User: Which surface of the target does this minibinder cover? The target is ATP synthase subunit delta from Marinilabiliaceae, possibly just one domain of it.

Target sequence: MNASLISVRYAKALFLLSKEKGAVEQVYGDMTVLLDYCNNVPEFDELLNSPVIKPGKKKKALKGVFEKRVNQLTLNFLTIMVNNKREPLLASIARNVIDFYKEEKNIKSVALYTAVPLEEDHLSRISEMLQQELNAKIQLTVRVRDKLIGGFVLMVDGKMIDATIANKLKELKKKLLS

Starting binder sequence: MSDAERAERFREAMEQRSPELLEAYTRFRIRQMQGDGDDEEEEERRRRARERFERLGREFAERHGLGEHFEAFRRALE

Advisor: It covers a helical surface formed by two stretches of the target, Leu5 to Lys21 and Leu73 to Arg86. Nonpolar side chains such as Leu17, Phe77 and Ile80 lie among charged ones, including Arg9, Glu20, Lys21 and Arg86. The 78-residue binder meets them mainly through its first two helices. Every structure and outcome discussed here is computed, not measured.

User: What does the binder swap Thr26Val do in the first trial?

Advisor: Predicted binding is improved. In helix 2, threonine rests against the target's Ala13 and Phe77; valine keeps those contacts and adds Tyr10. Replacing a hydroxyl with a methyl probably suits this nonpolar patch. Val26 enters the parent sequence, the best design so far, against which each trial is compared.

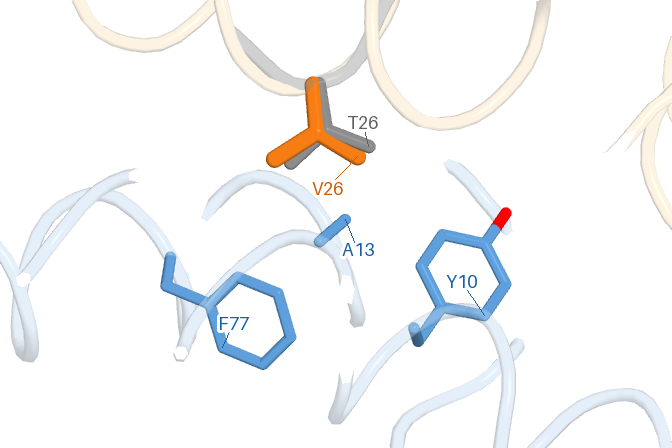
Thr26Val, with the old side chain gray, the new one orange, and target residues Tyr10, Ala13 and Phe77 blue. Here and below, any dashes link polar atoms that lie close in one sampled model; the text follows the consensus of the predictions, so the two can differ.

User: How does Leu22Tyr fare?

Advisor: It scores far below the parent sequence. Leu22, in helix 2, lies against the target's Arg9 and Tyr10, whereas the tyrosine variant cannot be placed reliably on the target. The ring may be too bulky for that space.

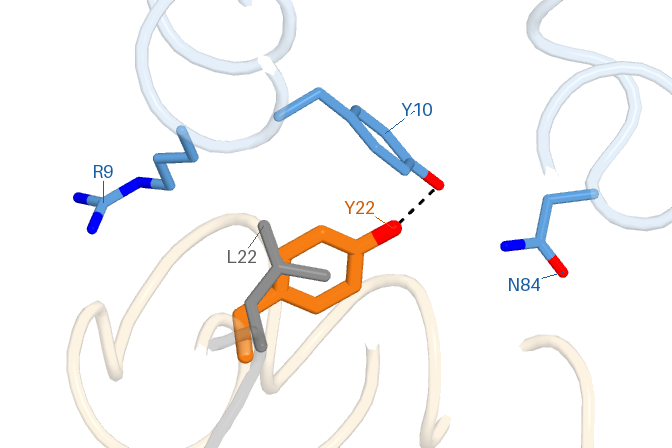
Leu22Tyr with the target's Arg9, Tyr10 and Asn84.

User: And Glu15Asp, in helix 1?

Advisor: Predicted binding is sharply reduced. Glu15 contacts the target's Ile6 and Tyr10, hydrogen-bonds to Tyr10 and forms a salt bridge with Arg86, while its backbone hydrogen-bonds to Arg9. With aspartate, the binder's position becomes uncertain. The charge is the same, so the shorter side chain probably fails to reach its partners.

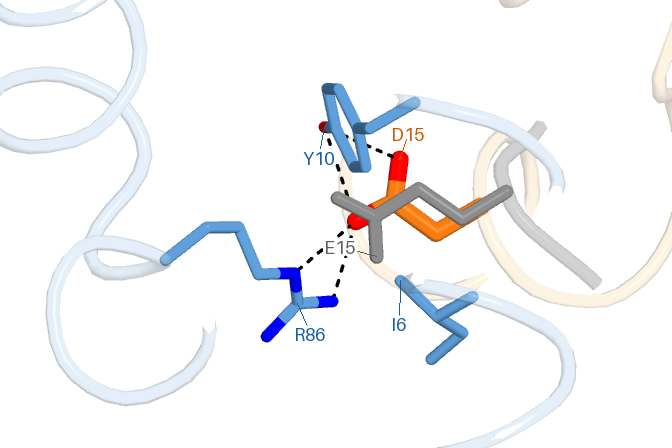
Glu15Asp beside target residues Ile6, Tyr10 and Arg86.

User: What about Glu12Met?

Advisor: Predicted binding is essentially unchanged. Both side chains at this helix 1 position only graze the target's Arg86, which may be why losing the charge matters little. Glu12 stays.

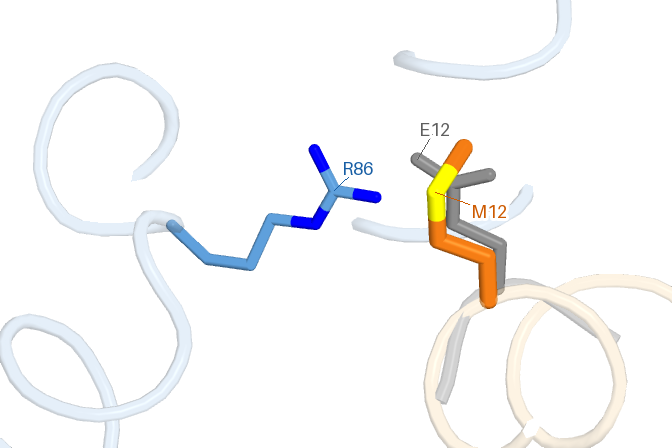
Glu12Met and the target's Arg86.

User: What happens with Met33Ala?

Advisor: It underperforms badly in silico. From helix 2, methionine stretches across the target's Asn76, Thr79 and Ile80, but alanine reaches only Asn76. The lost nonpolar coverage is the likely cost.

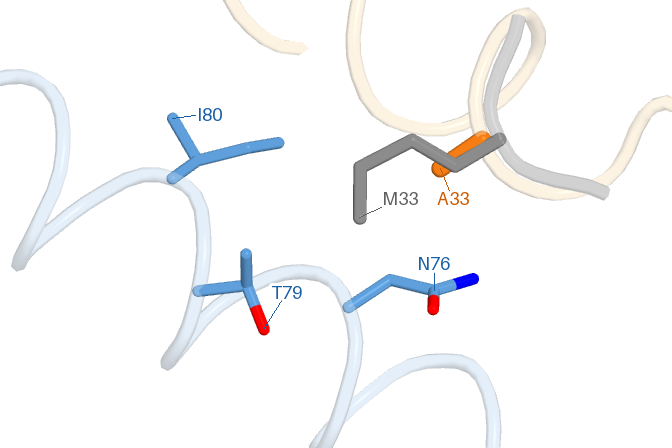
Met33Ala with Asn76, Thr79 and Ile80 of the target.

User: How does Leu22Arg compare?

Advisor: The swap is predicted to be highly damaging. Leucine's fit against the target's Arg9 and Tyr10 gives way to an uncertain binding arrangement. Arginine is longer and would bring positive charge close to Arg9, and either could contribute.

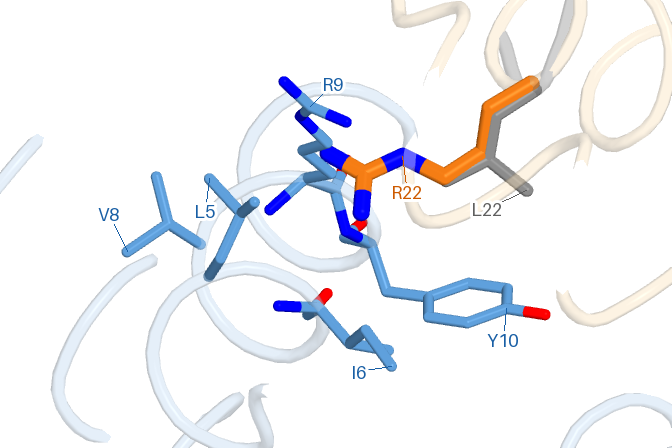
Leu22Arg laid onto the earlier design's pose, with target residues Leu5, Ile6, Val8, Arg9 and Tyr10.

User: What comes of Glu15Phe?

Advisor: This variant scores far below the parent sequence, and no dependable arrangement emerges. Phenylalanine offers nonpolar surface, but it cannot reproduce glutamate's hydrogen bond to the target's Tyr10 or its salt bridge with Arg86. Those polar links appear important.

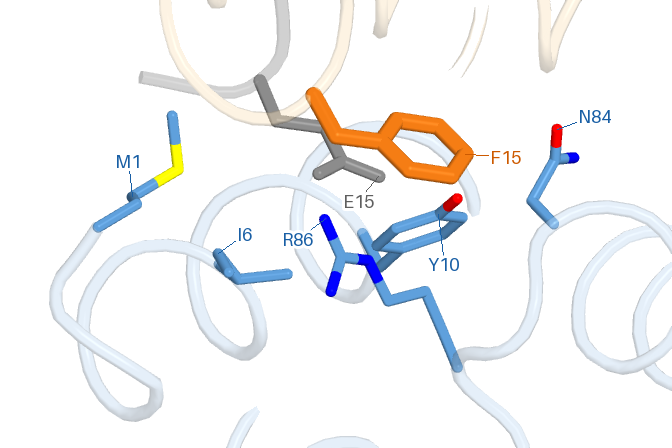
Glu15Phe among the target's Met1, Ile6, Tyr10, Asn84 and Arg86.

User: And Arg17Trp?

Advisor: Predicted binding is greatly reduced. Arg17, in the binder's helix 1, only brushes the target's Arg9, yet tryptophan leaves the placement of the binder unresolved. The contacts do not explain so large a loss.

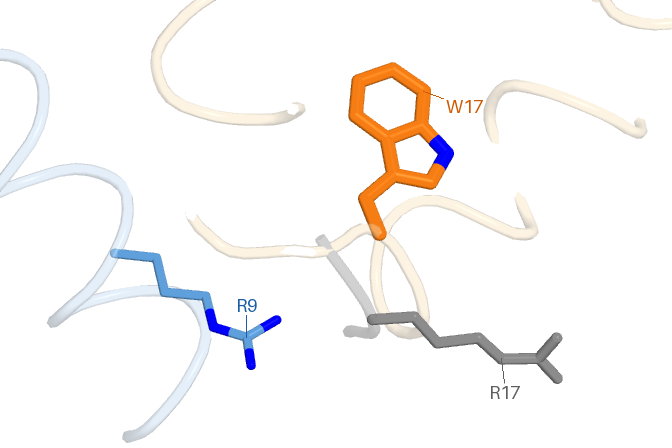
Arg17Trp near the target's Arg9.

User: What does Glu15Arg do?

Advisor: It is predicted to bind far more weakly, with no trustworthy model of the complex. A positive charge replaces the partner of the target's Arg86, inviting repulsion. Taken with aspartate and phenylalanine, this suggests that the position needs both glutamate's charge and its reach.

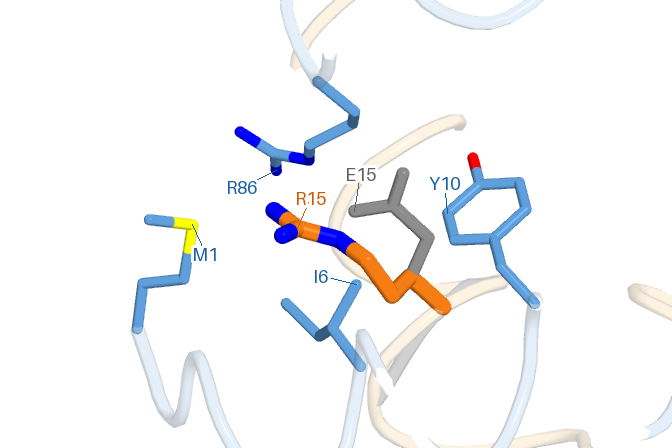
Glu15Arg superimposed on the earlier design's pose, with target residues Met1, Ile6, Tyr10 and Arg86.

User: How about Gln34Met?

Advisor: It underperforms in silico. In the loop after helix 2, glutamine hydrogen-bonds to the target's Lys21, while methionine merely leans on it. Nonpolar contact seems a poorer match for that lysine, and the parent sequence still differs from the start only by Thr26Val.

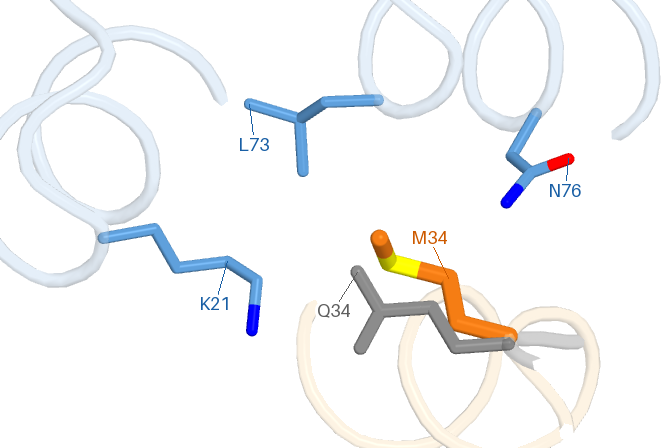
Gln34Met with the target's Lys21, Leu73 and Asn76.

User: What is the result of Glu8Arg+Ala76Ser?

Advisor: The pair is predicted to be advantageous, and both swaps join the parent sequence. The binder's Glu8, in helix 1, has a salt bridge with the target's Lys85, whereas Arg8 makes no lasting contact. Binder position 76, in helix 4, has no persistent target contact as either alanine or serine. These contacts do not account for the gain, and neither swap can be credited alone.

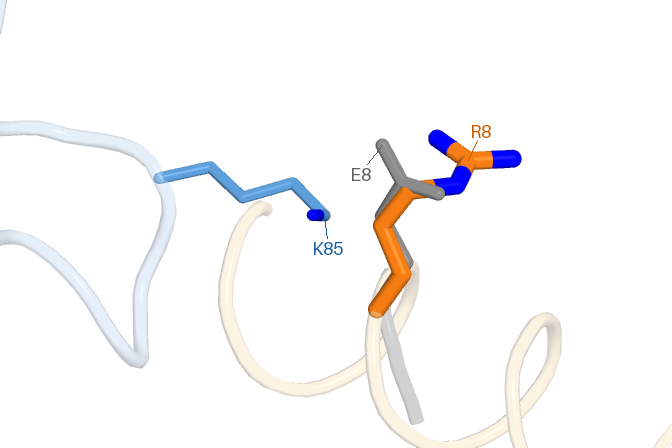
Glu8Arg and the target's Lys85.

User: How does Leu22Tyr do in this updated parent sequence?

Advisor: Again it scores far below the parent sequence. Leucine still sits against the target's Arg9 and Tyr10, and tyrosine still leaves the binder's position in doubt, so the newer swaps evidently do not help accommodate it.

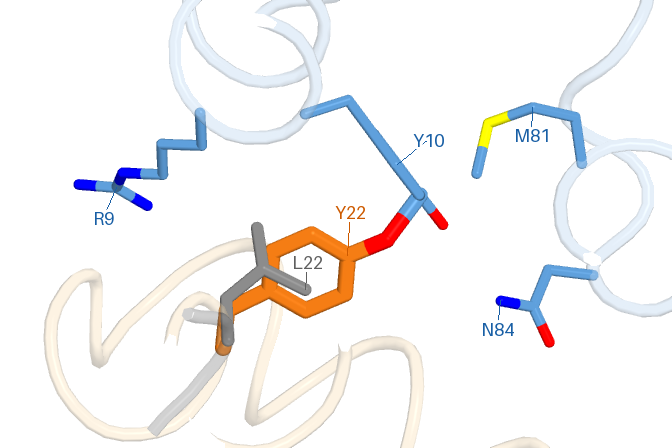
Leu22Tyr alongside target residues Arg9, Tyr10, Met81 and Asn84.

User: And Leu22Trp?

Advisor: Predicted binding is heavily reduced, and no credible arrangement replaces leucine's contact with the target's Arg9 and Tyr10. Tyrosine, arginine and tryptophan are all larger than leucine, so limited room is a plausible common cause.

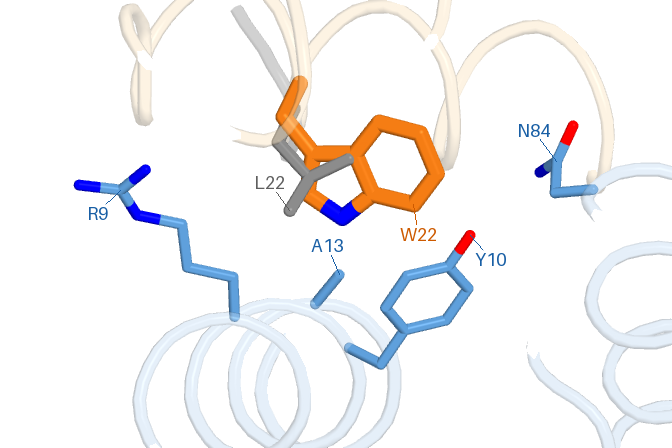
Leu22Trp with the target's Arg9, Tyr10, Ala13 and Asn84.

User: What happens with Ile30Arg?

Advisor: It is predicted to be severely damaging. Ile30, in helix 2, nestles among the target's Leu17, Leu73, Asn76, Phe77 and Ile80, while the arginine variant cannot be positioned with any certainty. A long, charged side chain is probably hard to bury in this largely nonpolar pocket.

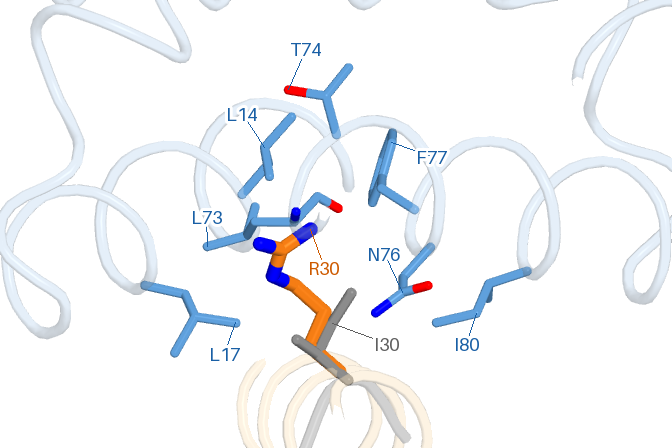
Ile30Arg placed on the earlier design's pose, amid target residues Leu14, Leu17, Leu73, Thr74, Asn76, Phe77 and Ile80.

User: What does Arg31Glu do?

Advisor: It outperforms the parent sequence by a wide margin in silico and is carried forward. Arg31, in helix 2, forms a salt bridge with the target's Glu20 but also sits near the positive Lys21. Glutamate pairs with Lys21 instead, while the binder's Arg27 still bridges to Glu20. Turning repulsion into attraction likely explains the gain, even though the binder's Arg45, in helix 3, now lies near Lys21.

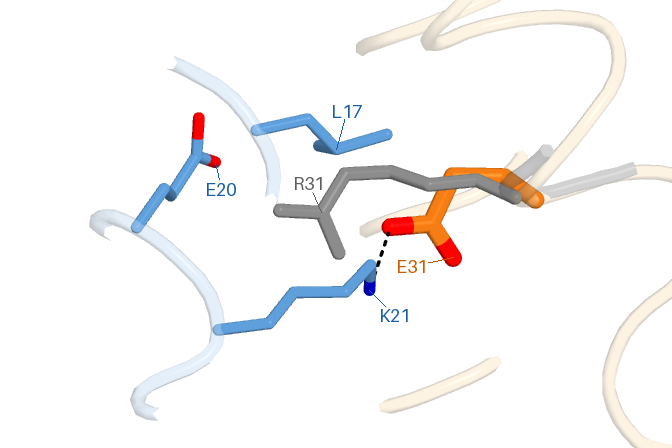
Arg31Glu with Leu17, Glu20 and Lys21 of the target.

User: How does Ile30Ser fare?

Advisor: It is predicted to be tolerated, ranking about level with the parent sequence, which keeps isoleucine. Serine gives up the close fit in the pocket, only skimming the target's Leu17, Leu73, Asn76 and Ile80. Elsewhere, the binder's Glu23 gains contact with the target's Leu16, and its Gln34 loses the hydrogen bond to Lys21. It is unclear why the lost packing costs so little, but the pocket may accept a small neutral residue more readily than a large charged one.

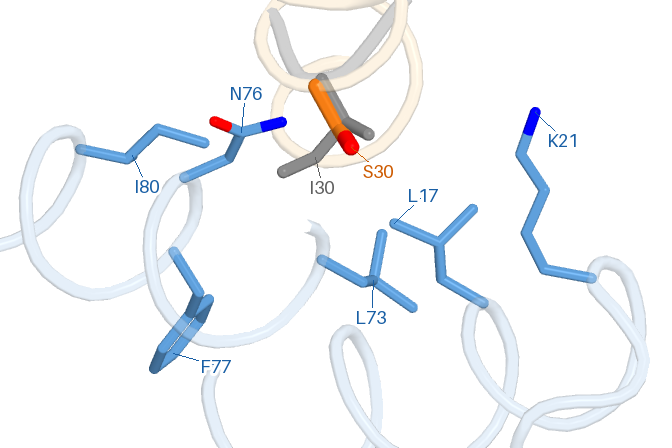
Ile30Ser among target residues Leu17, Lys21, Leu73, Asn76, Phe77 and Ile80.

User: Which design is best overall?

Advisor: The one carrying Glu8Arg+Thr26Val+Arg31Glu+Ala76Ser. It scores far above the starting design, and its interface is predicted with confidence.

Final binder sequence: MSDAERARRFREAMEQRSPELLEAYVRFRIEQMQGDGDDEEEEERRRRARERFERLGREFAERHGLGEHFEAFRRSLE

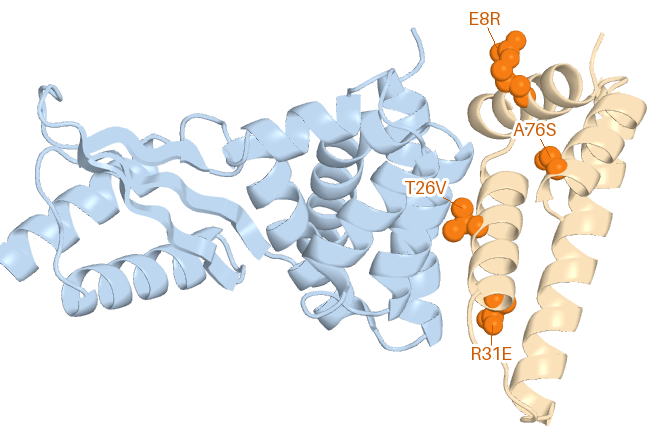
The whole final complex, with the target pale blue, the binder pale orange and the side chains that differ from the start as orange spheres.

User: So what does this target want from a binder?

Advisor: The predictions favor a helix that lays nonpolar side chains along the target: Leu22 against Arg9 and Tyr10, Val26 against Tyr10, Ala13 and Phe77, and Met33 across Asn76, Thr79 and Ile80. Ile30 fills the pocket by Leu17 and Phe77, although serine does about as well there.

Around that strip, they favor well-matched polar partners: the binder's Glu15 for the target's Tyr10 and Arg86, and its Glu31 and Gln34 for Lys21. The binder's Arg11 and Tyr25 also hydrogen-bond to the target's Asn84, and its Arg27 pairs with Glu20, but no trial tests these. Arg8 and Ser76 in the binder are supported only as a pair.

The predictions argue against larger residues at binder position 22, shortening Glu15 or removing its charge, tryptophan at 17, arginine at 30 or 31, trimming Met33 to alanine, and trading the hydrogen bond of Gln34 for a nonpolar contact.